# Designing an antibody Fv against ribosomal protein L22e

The target was ribosomal protein L22e from Dikarya: MTSTTQKFFVDFKKPATDGVFDGPAFEKFLHDRIKVAGRAGQLGDKIKIQSEGVHKLSVSSTIPFSKRYLKYLTKKFLKKHQIRNYIRVIASSKNTYELRYFVVDEQDPEDDDDAAP

The starting Fv, numbered sequentially along each chain, was: VH: EVQLLESGGGLVQPGGSLRLSCAASGFTFGDYFMSWVRQAPGKGLEWVSSIDAGGDDTYYADSVKGRFTISRDNSKNTLYLQMNSLRAEDTAVYYCARGGPPSSGHLYDLDVWGQGTTVTVSS VL: QAVLTQPASLSASPGASASLTCTLRSGIRVPRKAVYWYQQKPGSPPQYLLRYATDFNKQQGSGVPSRFSGSKDASANAGILLISGLQSEDEADYYCMIVDDDAMVFGGGTKLTVL

All structures and outcomes below were computed rather than measured, and real binding may differ.

## 1. Light-chain A53R

Light-chain A53R, in CDR-L2, left predicted binding about the same and was not kept. The alanine had rested against target V20. The mutant was modelled in a different pose, with the arginine against target E110 and D111 but also near the like-charged R68, so the comparison involved more than a local exchange of contacts.

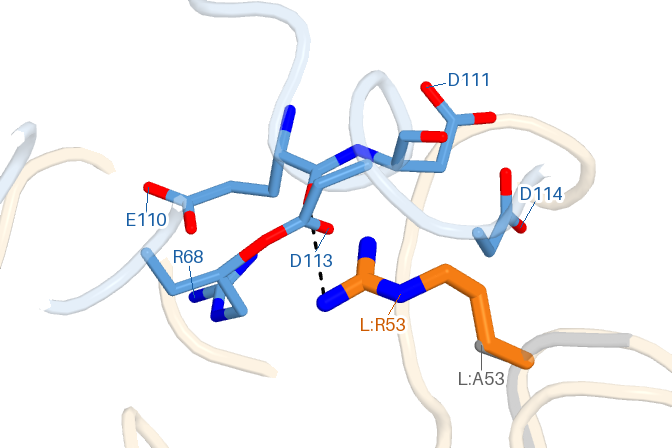
Light-chain A53R with target R68, E110, D111, D113 and D114, the old binder laid onto the new pose (old side chain gray, new orange, target residues blue). Here and below, any dashes link polar atoms that lie close in one sampled model; the description keeps to bonds found in a majority of the models.

## 2. Light-chain T54F

Light-chain T54F, also in CDR-L2, caused a large predicted loss and was discarded. The threonine had only grazed target H81, Q82 and I83. The mutant could not be placed reliably on the target, perhaps because there was too little room for an aromatic ring.

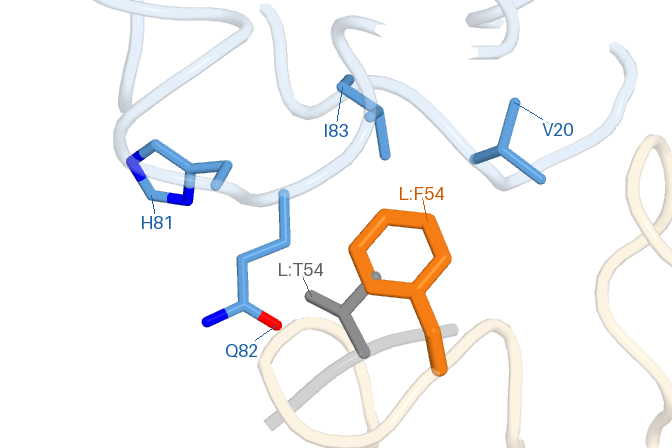
Light-chain T54F with target V20, H81, Q82 and I83.

## 3. Heavy-chain S104D and light-chain N57F

Heavy-chain S104D (CDR-H3) with light-chain N57F (CDR-L2) was strongly disfavored by the calculation, and neither edit was retained. S104 had lain at the margin of target D22 and P24, while N57 had hydrogen-bonded to the backbone of target G19 and V20. No dependable pose emerged. A phenylalanine side chain cannot make those bonds, and aspartate might repel target D22, so either edit could have been responsible.

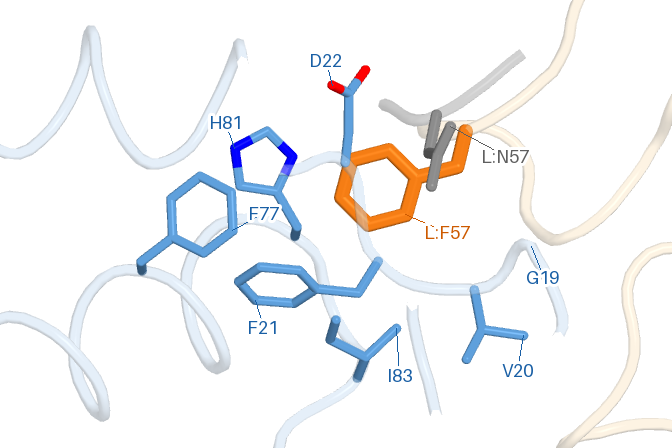
Light-chain N57F with target G19, V20, F21, D22, F77, H81 and I83.

## 4. Heavy-chain G105V and L107F

With heavy-chain G105V and L107F in CDR-H3, predicted binding was much weaker, and the pair was dropped. G105 had brushed target P24, and L107 had packed against target V54. The mutant's position on the target was uncertain. Added bulk or lost glycine flexibility may have disturbed the loop, but the edits were not tested separately.

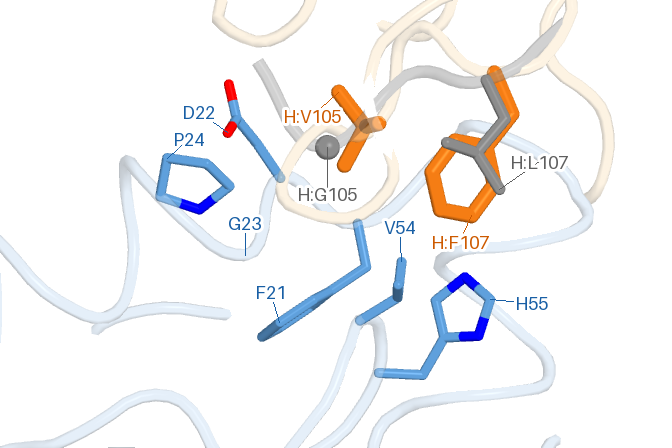
Heavy-chain G105V and L107F laid onto the earlier pose, with target F21 to P24, V54 and H55.

## 5. Heavy-chain D52E

Heavy-chain D52E, in CDR-H2, was essentially neutral in the calculation, so the starting Fv remained the working design. Neither residue made a consistent contact with the target, which probably explains why lengthening the acidic side chain mattered little.

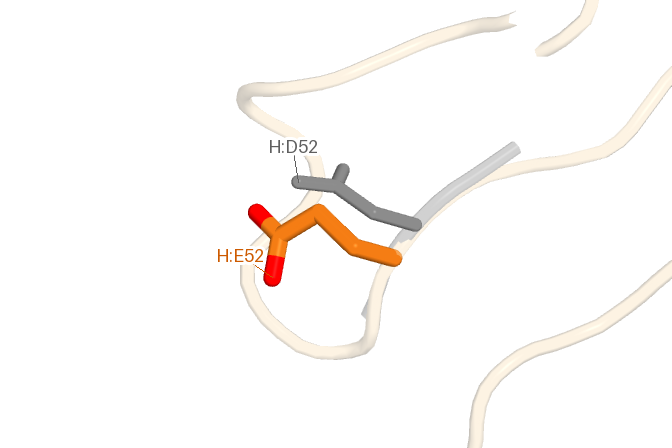
Heavy-chain D52E, with no target residue near enough to be drawn.

## 6. Heavy-chain H106F

Heavy-chain H106F, in CDR-H3, produced a large predicted gain, and this mutant became the working design. The histidine had packed against target D22. Phenylalanine kept that contact and also reached target G19, suggesting that a larger, nonpolar ring covered this target loop better. Such a ring is also less costly to withdraw from water.

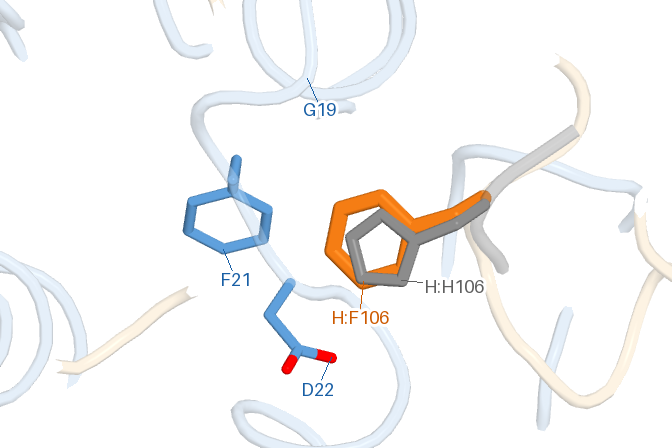
Heavy-chain H106F with target G19, F21 and D22.

## 7. Heavy-chain Y108R and light-chain D102E

Heavy-chain Y108R (CDR-H3) with light-chain D102E (CDR-L3) made predicted binding stronger, and both edits joined H106F in the working design. The tyrosine had lain against target T17, which the arginine only skimmed. Light-chain D102 had made marginal contact with T17, whereas the longer glutamate formed a salt bridge with target K13. Heavy-chain F106 also gained contact with target F21. The salt bridge was a plausible contributor, but neither edit could be credited alone.

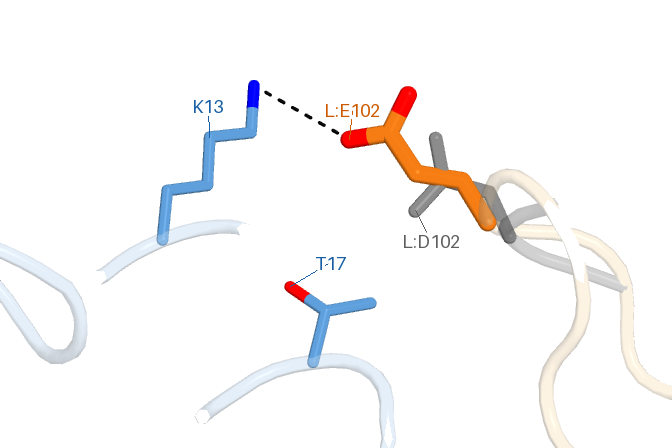
Light-chain D102E with target K13 and T17.

## 8. Heavy-chain G105S and light-chain R32Y

Combining heavy-chain G105S (CDR-H3) and light-chain R32Y (CDR-L1) gave a predicted loss, and the working design was unchanged. Where glycine had lightly touched target P24 and V54, serine hydrogen-bonded to the backbone of target F21 and G23. The tyrosine preserved the arginine's packing and backbone hydrogen bond with target Y101 and its bond to the backbone of target F102, and added contact with target Y86. Since contacts were gained, they did not explain the loss.

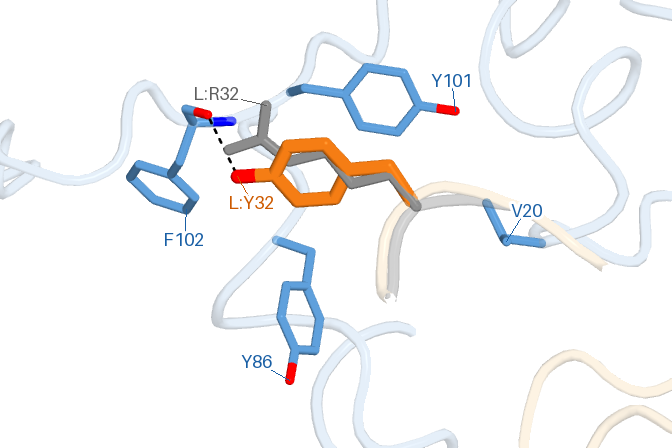
Light-chain R32Y with target V20, Y86, Y101 and F102.

## 9. Heavy-chain F106R

Heavy-chain F106R was disfavored by the calculation, so phenylalanine stayed. Its ring had covered target G19, F21 and D22, while the arginine found no lasting contact. Elsewhere, heavy-chain G105 and L107 engaged target H55, and light-chain R51 hydrogen-bonded to the backbone of target G19. These additions apparently did not make up for the lost aromatic packing.

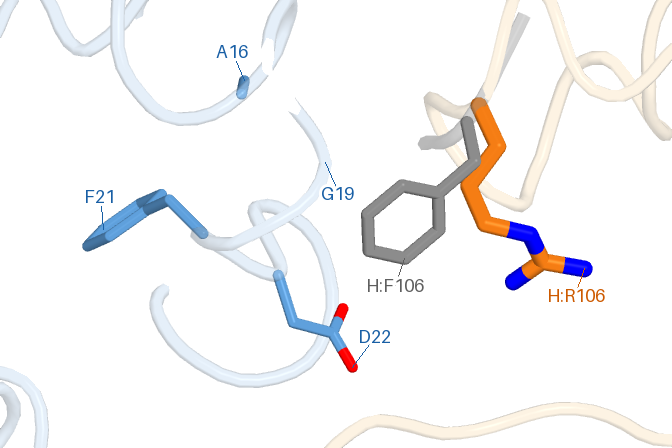
Heavy-chain F106R with target A16, G19, F21 and D22.

## 10. Light-chain A34T

Light-chain A34T, in CDR-L1, made predicted binding far weaker and was rejected. The alanine had shared a backbone-to-backbone hydrogen bond with target D18 and sat against target G19. The mutant had no well-defined pose. Such a close approach of two backbones probably left little space for a branched side chain.

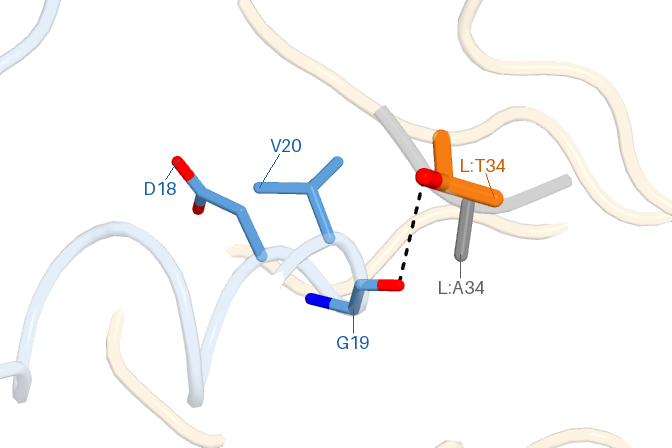
Light-chain A34T with target D18, G19 and V20.

## 11. Light-chain T54N

Light-chain T54N was favored by the calculation and entered the working design. The threonine had made only glancing contact with target H81 and I83, whereas asparagine hydrogen-bonded to the H81 backbone. Together with T54F, this suggested that the site suited a compact polar group able to reach the target backbone better than a bulky nonpolar one.

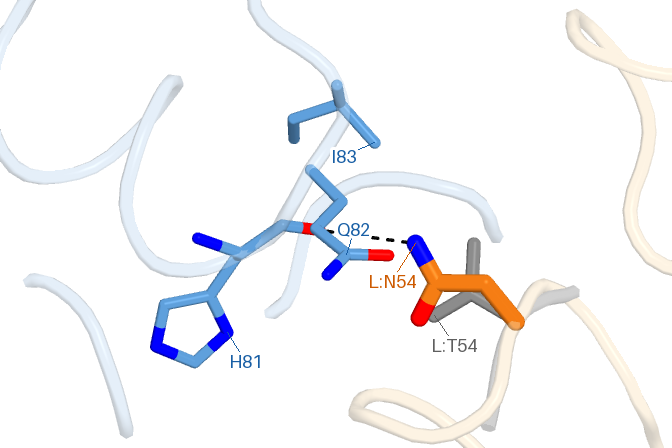
Light-chain T54N with target H81, Q82 and I83.

## 12. Light-chain A34Y and V99H

Light-chain A34Y (CDR-L1) with V99H (CDR-L3) led to a large predicted loss and was set aside. A34 had engaged target D18 and G19, and V99 had leaned on target T17. The mutant complex could not be modelled with confidence. Crowding at position 34 would agree with A34T, although V99H may also have contributed.

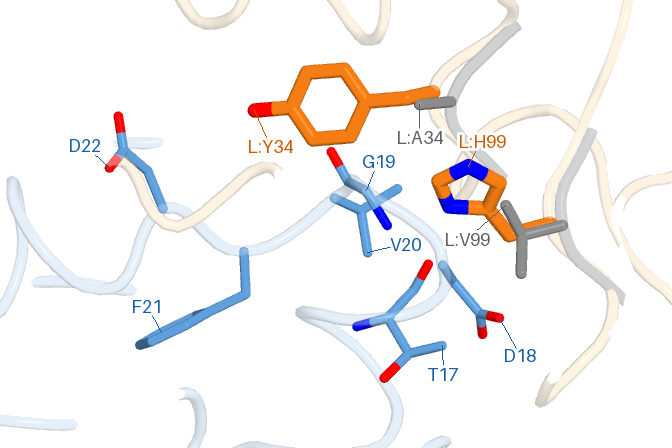
Light-chain A34Y and V99H laid onto the earlier pose, with target T17 to D22.

## 13. Light-chain K33W and N57F

With light-chain K33W (CDR-L1) and N57F (CDR-L2), predicted binding weakened sharply, and neither edit was adopted. K33 had formed a salt bridge with target D18, despite lying near target K14, and N57 had bonded to the backbone of target G19 and V20. No reliable pose was found, plausibly because these polar links were removed. Both mutants containing N57F fared badly, but that edit was never isolated.

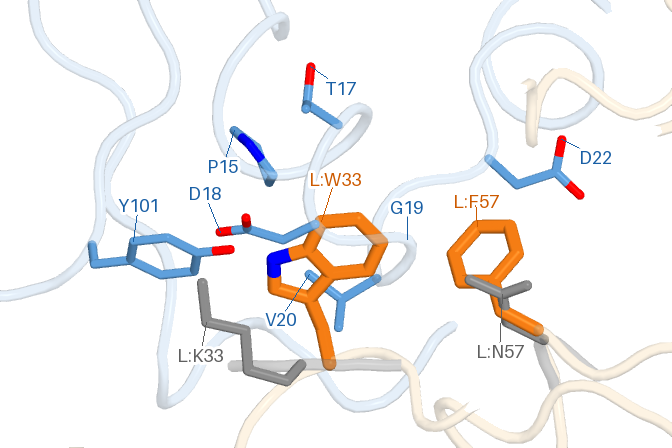
Light-chain K33W and N57F laid onto the earlier pose, with target residues including D18, G19, V20 and Y101.

## 14. Light-chain F56L

Light-chain F56L, in CDR-L2, brought a predicted loss and was not carried forward. Both side chains packed against target H81 and Q82, so the contacts alone did not account for the difference. A flat ring may have fitted that surface more closely.

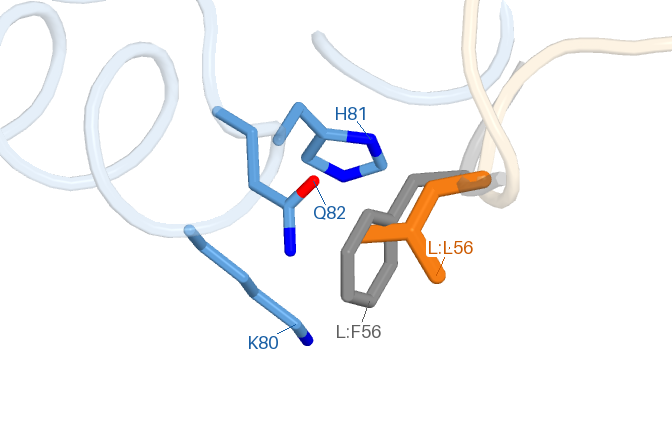
Light-chain F56L with target K80, H81 and Q82.

## The resulting design and what the predictions favored

The best design carried heavy-chain H106F and Y108R and light-chain T54N and D102E: VH: EVQLLESGGGLVQPGGSLRLSCAASGFTFGDYFMSWVRQAPGKGLEWVSSIDAGGDDTYYADSVKGRFTISRDNSKNTLYLQMNSLRAEDTAVYYCARGGPPSSGFLRDLDVWGQGTTVTVSS VL: QAVLTQPASLSASPGASASLTCTLRSGIRVPRKAVYWYQQKPGSPPQYLLRYANDFNKQQGSGVPSRFSGSKDASANAGILLISGLQSEDEADYYCMIVDDEAMVFGGGTKLTVL

Its predicted binding was much stronger than that of the starting Fv, and its interface was modelled with confidence.

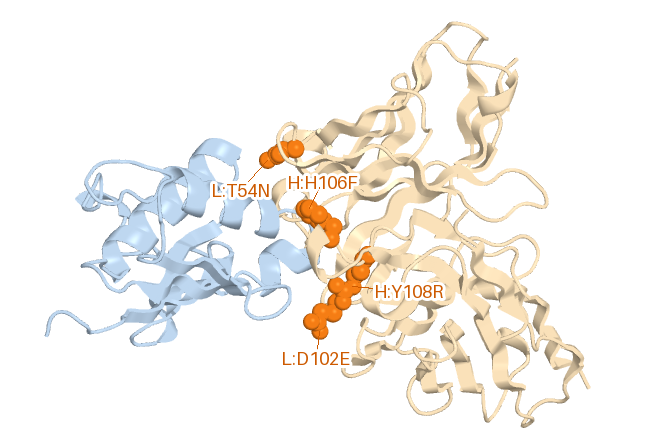
The whole final complex, with the target pale blue, the binder pale orange and side chains that differ from the start as orange spheres.

The predictions favored a close fit around target residues 18 to 22. This involved a nonpolar aromatic ring at heavy-chain 106, a small side chain at light-chain 34 and, on less direct evidence, the polar contacts of light-chain K33 and N57. Beside target H81, they favored a compact hydrogen-bonding residue at light-chain 54 and phenylalanine over leucine at 56. Acidic light-chain D101 and E102 paired with target K14 and K13, although the gain with E102 was inseparable from heavy-chain Y108R. Further support came from light-chain P31 and R32 against target Y86, Y101 and F102, and from nonpolar heavy-chain P102 and L107 against target V54.

The predictions disfavored enlarging light-chain A34, placing phenylalanine at light-chain 54 and placing arginine at heavy-chain 106. Paired edits also argued, less certainly, against aromatic replacements for light-chain R32, K33 and N57, histidine at light-chain 99, and added bulk at heavy-chain 105 and 107.